Substitutions in a minibinder against an Alphaproteobacteria toxin

The starting design was a helical minibinder of 77 residues that lay against its target, a toxin from Alphaproteobacteria, mainly through its third helix.

Target sequence: MAEFRLRPEADDDLASIWRWTLDRWSRNQADDYHDTLTAAMALLAEEPHRGQSAADIDEGLMRRTCNAHVIFYRLANHGIDVVRVLHAKMNWATHLKDDE

Starting binder sequence: GGLLMSAEELFRAAEEAAKKAEKVLREKGMSLKPVERLRRKLREAYAEEEVDEDAVMSMVMTLVFLRKLLREARAAR

Backbone model:
Amino acid sequence: MAEFRLRPEADDDLASIWRWTLDRWSRNQADDYHDTLTAAMALLAEEPHRGQSAADIDEGLMRRTCNAHVIFYRLANHGIDVVRVLHAKMNWATHLKDDE
Amino acid sequence: GGLLMSAEELFRAAEEAAKKAEKVLREKGMSLKPVERLRRKLREAYAEEEVDEDAVMSMVMTLVFLRKLLREARAAR
Repeated sequence: MAEFRLRPEADDDLASIWRWTLDRWSRNQADDYHDTLTAAMALLAEEPHRGQSAADIDEGLMRRTCNAHVIFYRLANHGIDVVRVLHAKMNWATHLKDDE
Repeated sequence: GGLLMSAEELFRAAEEAAKKAEKVLREKGMSLKPVERLRRKLREAYAEEEVDEDAVMSMVMTLVFLRKLLREARAAR
């Protein structure tokens, strides 16, 4: 079974996002958003091609936008290694379009 | 093309999501407090004279939570 594993920096990123969300909204919303991000990581572990190349940043790096954040990851024998989870400044406009 | 949504466009998108969530909540007799809280957050973020990146991120997350609320309200029995 393919797995995702968090590098220490990505783990810190998730904790920071959870705290940021908790400070501004509710615990349920912070927990739900955290679960949304980790569910996206689980899907990427099973289907790593769902992301895009981020080789412009570093060779072999992949990325996938999830709501307000971008998941950066690398392929690994176990599935994926999640390298960072960072603020999505440029892509949220595209994902926020009301199309249906 | 233009990948960045203006703060005004983002505000309007979040308001539309709030209206939809409110309508479904009313139809099902559910509390409006969750949508009211999210609208307050939206108004606070947008009221700044200069809508900085933190305010934009707050509005994006508010839209995310409003869309989730709408989905949950539609699924509730």

The binder's M57, M61 and F65 covered a largely aromatic patch formed by the target's W20, W25, Y33 and A68. Binder D54 made a salt bridge with target R24, and K41, on the binder's second helix, hydrogen bonded to that arginine's backbone. All structures and binding effects here came from computation, not measurement. Each step was compared with the reference, the best design up to that point.

In the first step, predicted affinity for the E53Y variant went down. The binder's glutamate had rested against target K89, whereas the tyrosine lay against H87 and M90. Losing an acid beside the lysine may have cost more than the ring gained.

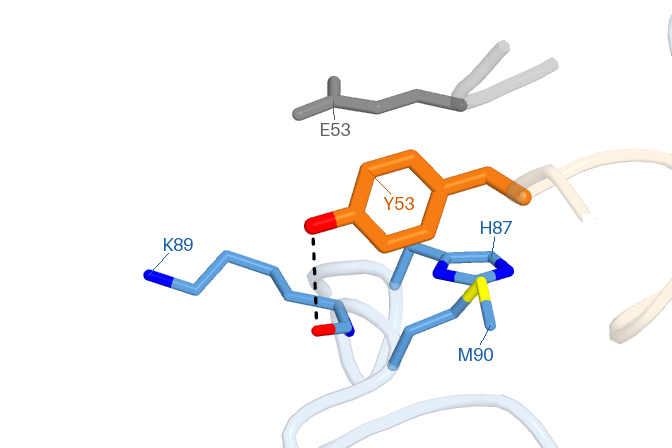
E53Y near target H87, K89 and M90, with the old side chain gray, the new one orange and target residues blue. Here and below, any dashes link polar atoms that lie close in one sampled model; the text follows the consensus of the predictions, so the two can differ.

For the F65K variant, the modelled strength of binding shrank sharply. The phenylalanine had contacted target T21, W25, Q29 and Y33, and with lysine the binder could not be placed reliably. A flexible, charged side chain was probably a poor match for this aromatic surface.

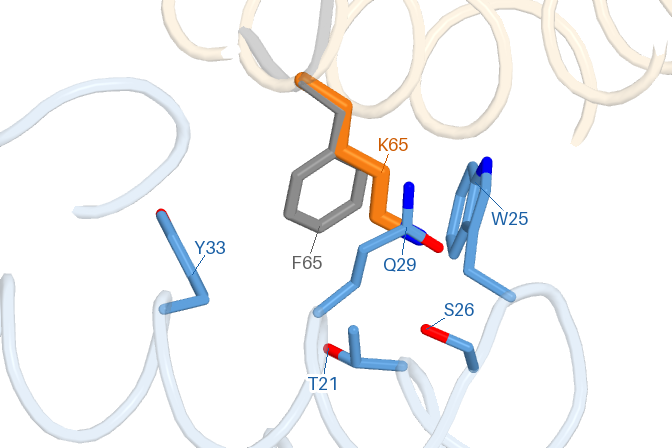
F65K laid onto the earlier pose, with target T21, W25, S26, Q29 and Y33.

If L3S were made, binding would probably be unaffected. Neither leucine nor serine in this loop near the binder's N-terminus kept a lasting contact with the target. The starting design remained the reference.

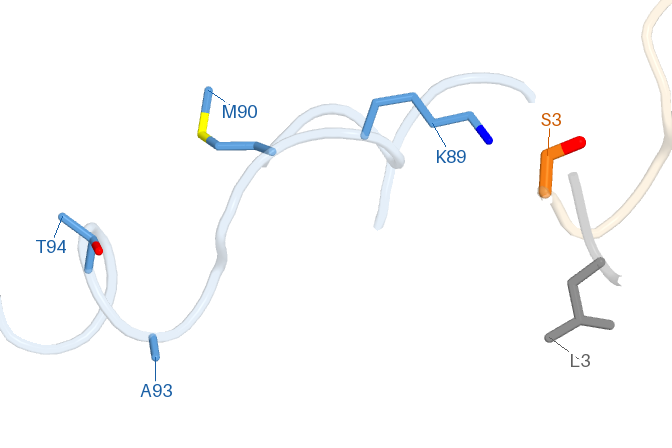
L3S with target K89, M90, A93 and T94.

M57A/V60I gave what was likely a better binder, and became the reference. Alanine kept the methionine's contacts with target W20 and H87 but gave up A68, while isoleucine reached N67 as well as A68. The pose shifted, adding hydrogen bonds from binder D54 to target W20 and from binder S58 to target R24, and a salt bridge between binder K68 and target D32. Redistributing bulk may have seated the helix better, though neither substitution was tested alone.

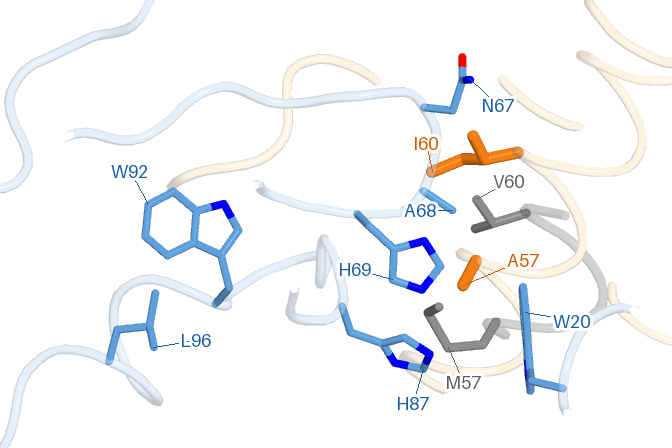
M57A/V60I with target W20, N67, A68, H69, H87, W92 and L96.

Predicted affinity for the R71A variant stayed about the same. This position on the binder's third helix had no consistent target contact with either side chain, and the arginine was retained.

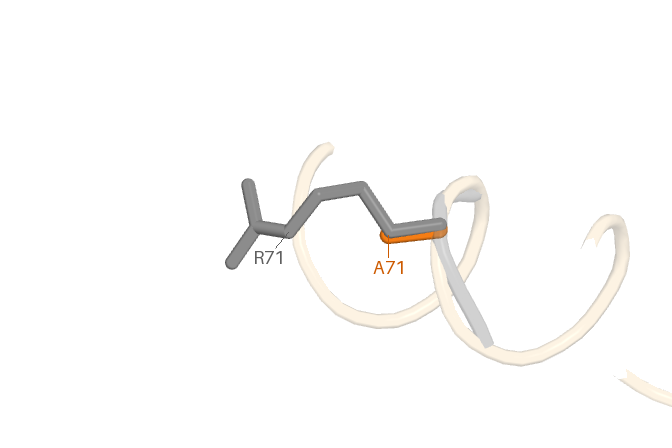
R71A, with the old binder laid onto the new pose and no target residue close enough to draw.

For the F65R variant, the computed strength of binding fell steeply. The ring's contacts with target T21, W25 and Q29 gave way to an uncertain pose. As with lysine, a positive charge seemed unable to replace the nonpolar face of phenylalanine.

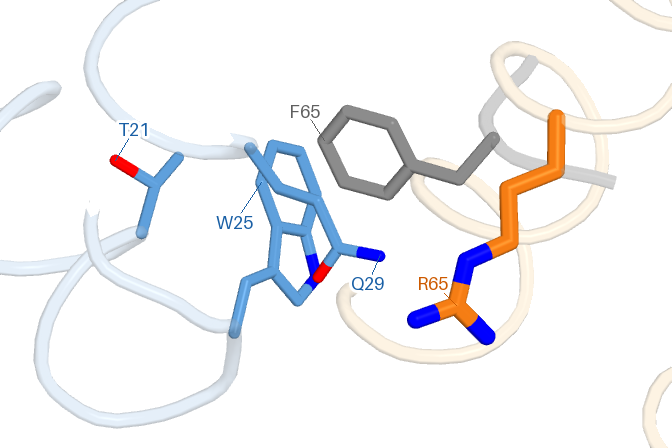
F65R with target T21, W25 and Q29.

If L3M/A7L/D54F/I60P were made, binding would probably be severely compromised. No dependable pose emerged. Binder L3 and A7 had only grazed target M90, but D54 had bonded to target W20 and R24, and I60 had met N67 and A68. Phenylalanine could not supply those polar bonds, and proline tends to break helices, so either could have been responsible.

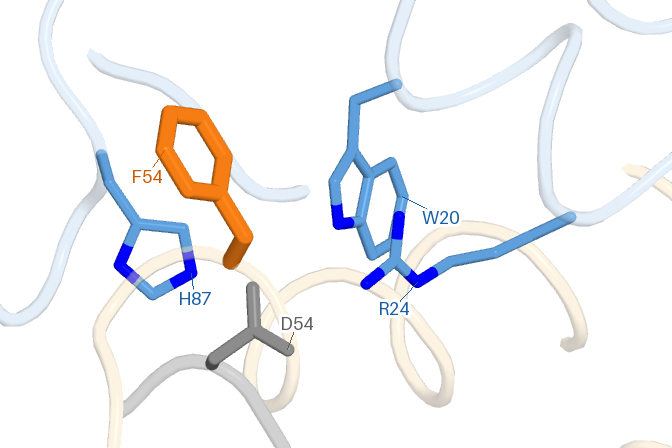
D54F with target W20, R24 and H87.

E53Y/S58E made for what was likely a far poorer binder. Tyrosine still touched target K89 and added M90, but lost the salt bridge that E53 made with K89 in the reference. Glutamate at 58 replaced serine's hydrogen bond to target R24 with a salt bridge, while the pose moved and binder D54 lost its bonds to target W20 and R24. E53Y had been unfavorable alone, but the share of each substitution here was unresolved.

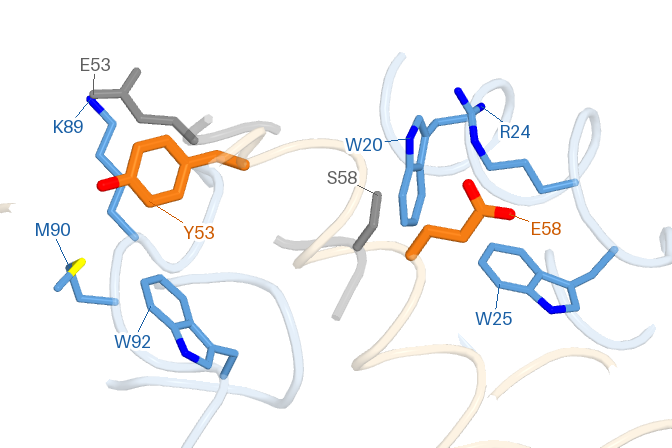
E53Y/S58E, with the old binder laid onto the new pose, near target W20, R24, W25, K89, M90 and W92.

Predicted affinity for the L3S/D54E/V56H/M61I variant went up, making it the new reference. Glutamate at 54 kept the salt bridge with target R24, histidine met K89 where valine had met M90, and isoleucine preserved methionine's contacts with W20, W25, Y33 and A68. Serine at 3 stayed clear of the target. In the shifted pose, binder L4 reached target A88 and K89, and binder F65 traded target T21 for Y33. The gain could not be assigned to any one substitution.

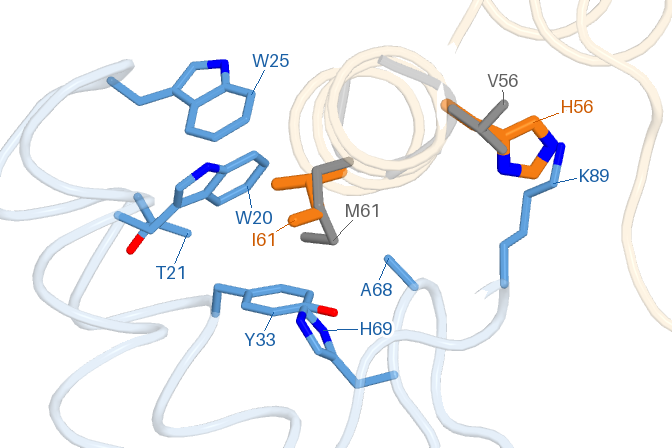
M61I and V56H with target W20, T21, W25, Y33, A68, H69 and K89.

For the E53N/F65W variant, the expected strength of binding dropped greatly. Asparagine stayed beside target K89 and made backbone hydrogen bonds with it and H87, but carried no charge. Tryptophan gained target T21 and a hydrogen bond to D32 while losing Y33, and binder K68 lost its contact with D32. The added hydrogen bonds apparently did not offset the missing acid, the bulkier ring, or both.

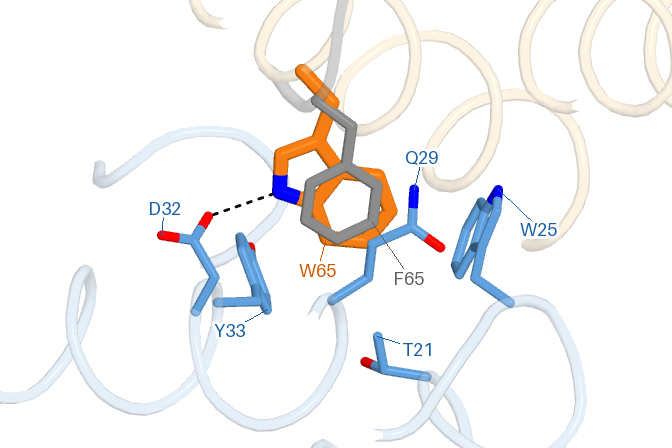
F65W with target T21, W25, Q29, D32 and Y33.

If K41V were made, binding would probably change little. Valine exchanged lysine's hydrogen bond to the target R24 backbone for a nonpolar contact with W25, seemingly an even trade. The reference kept its lysine.

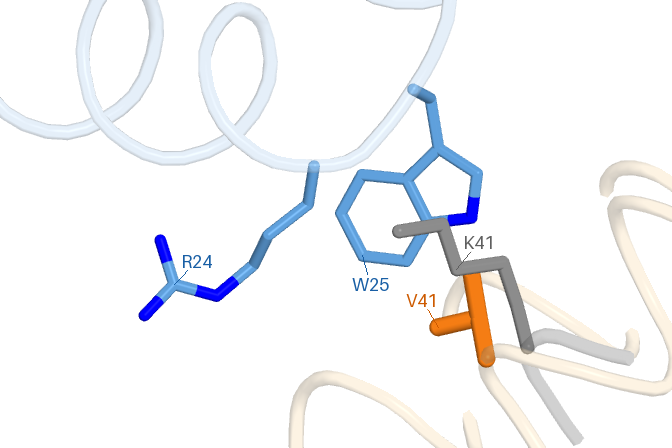
K41V with target R24 and W25.

S58E alone yielded what was likely a better binder, and was carried forward. Serine had touched only target W25, whereas glutamate lay along W20, R24 and W25 and formed a salt bridge with R24. Its length probably let it cover the tryptophans while bringing its charge to the arginine. The earlier loss with E53Y/S58E may therefore have reflected the tyrosine or the different background, which still had aspartate at 54.

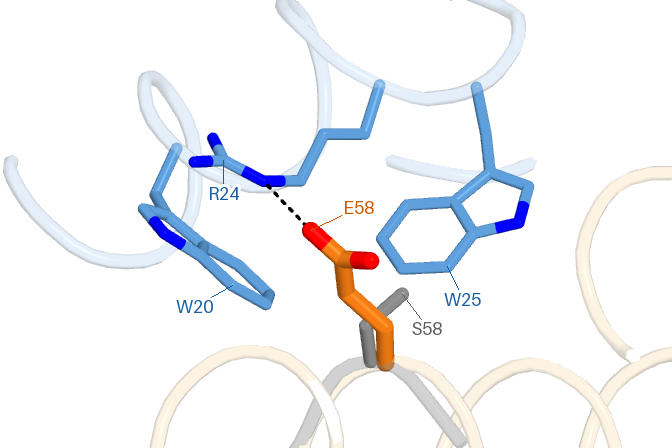
S58E with target W20, R24 and W25.

Predicted affinity for the G1A/G2S/L4Y/E58D variant went far down. The binder's first two positions had little or no target contact before or after. Tyrosine at 4 hydrogen bonded to target K89 but gave up leucine's contact with A88. Aspartate at 58 kept the R24 salt bridge yet no longer reached W20, and binder E54 also lost that tryptophan. Charge alone may have been insufficient at 58, although the loop changes could also have contributed.

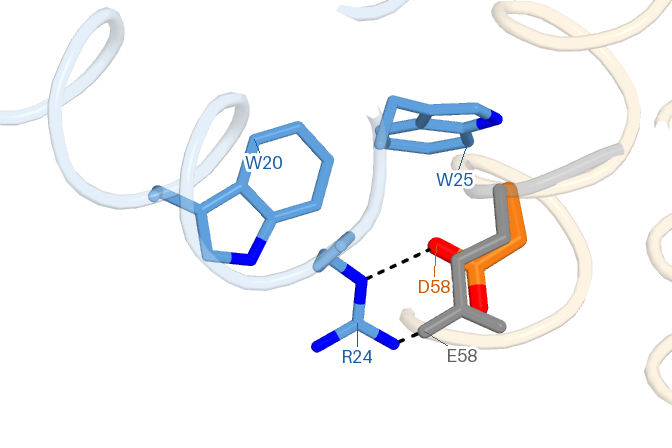
E58D with target W20, R24 and W25.

For the L4K/E53R/T62A/F65M variant, the modelled strength of binding shrank drastically, and its placement on the target was uncertain. Binder L4 and E53 had both contacted target K89, so two new positive charges there might have been repelled. Methionine also removed the ring that had met target W25, Q29 and Y33, while binder T62 had only brushed W25. These effects were not separated.

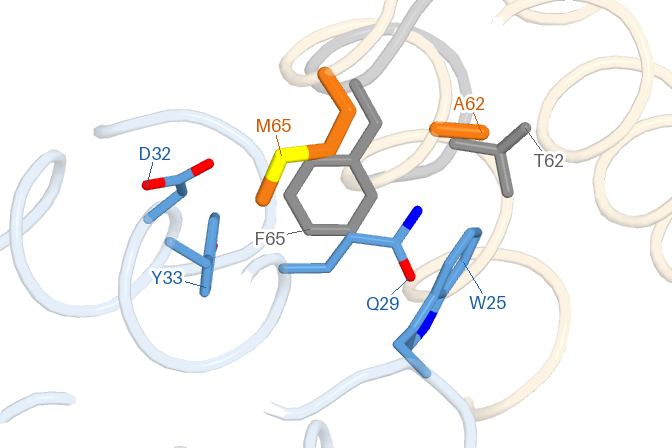
F65M and T62A with target W25, Q29, D32 and Y33.

If A18G/K41V were made, binding would probably be much weakened. Binder position 18 was away from the target with either residue, and valine lost lysine's bond to the target R24 backbone without finding another partner. The pose shifted, and binder E53 and E54 lost their hydrogen bonds to target H87 and W20. Since K41V had been neutral on an earlier reference, glycine may have destabilized the binder's first helix, though it was not tested alone.

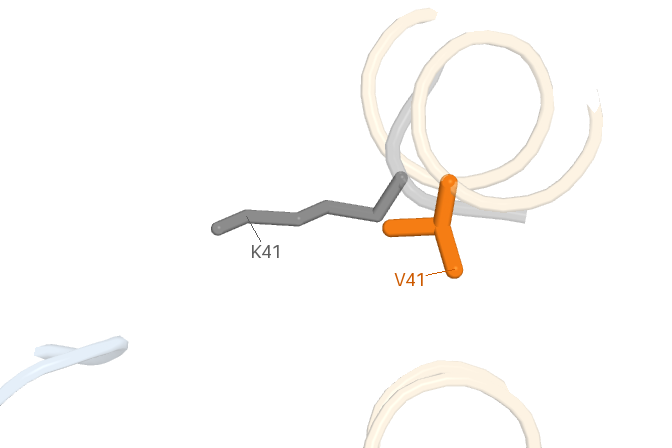
K41V, with the old binder laid onto the new pose and no target residue near enough to draw.

E54W produced what was likely a poorer binder than the reference. Tryptophan lay against target W20 and H87, but glutamate's hydrogen bond to W20 and salt bridge with R24 were gone. Those polar bonds seemed to be worth more than an added aromatic surface.

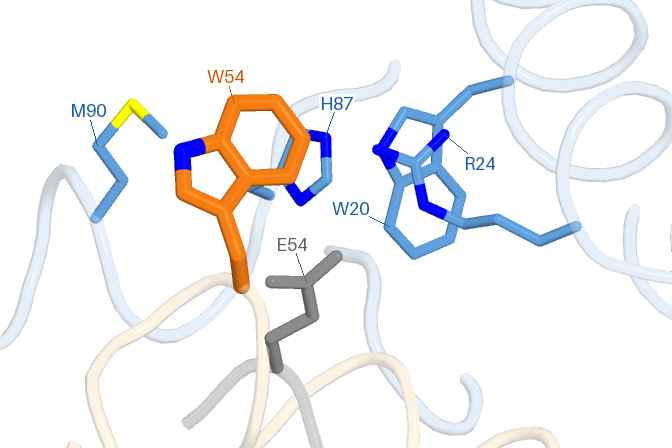
E54W with target W20, R24, H87 and M90.

The best design overall carried L3S/D54E/V56H/M57A/S58E/V60I/M61I. It was predicted to bind far better than the starting design, with a confidently modelled interface.

Final binder sequence: GGSLMSAEELFRAAEEAAKKAEKVLREKGMSLKPVERLRRKLREAYAEEEVDEEAHAEMIITLVFLRKLLREARAAR

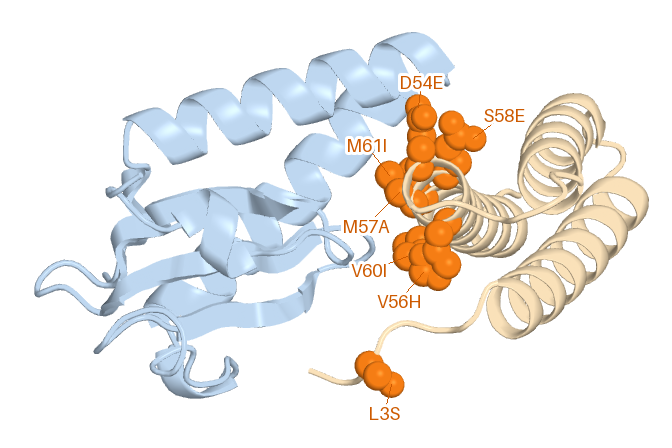
The whole final complex, with the target pale blue, the binder pale orange and side chains that differ from the start as orange spheres.

The predictions favored a binder whose third helix offered a nonpolar center with acids toward one end. Binder I61 and F65 covered the target's W20, W25 and Y33 patch, with a small A57 beside target H87, and I60 and V64 against target N67. Glutamates at binder positions 54 and 58 suited target R24, being long enough to meet W20 as well. At the edges, binder L4, E53 and H56 surrounded target K89, and binder K68 met target D32. Substitutions at binder positions 3, 41 and 71 made little predicted difference on their own.

The predictions argued most clearly against a positive charge in place of binder F65 and against aromatic rings in place of the acids at 53 and 54. With less certainty, because these changes came in combinations, they also disfavored other replacements for F65, a shorter acid at 58, positive charges near target K89, and proline or glycine within the binder's helices.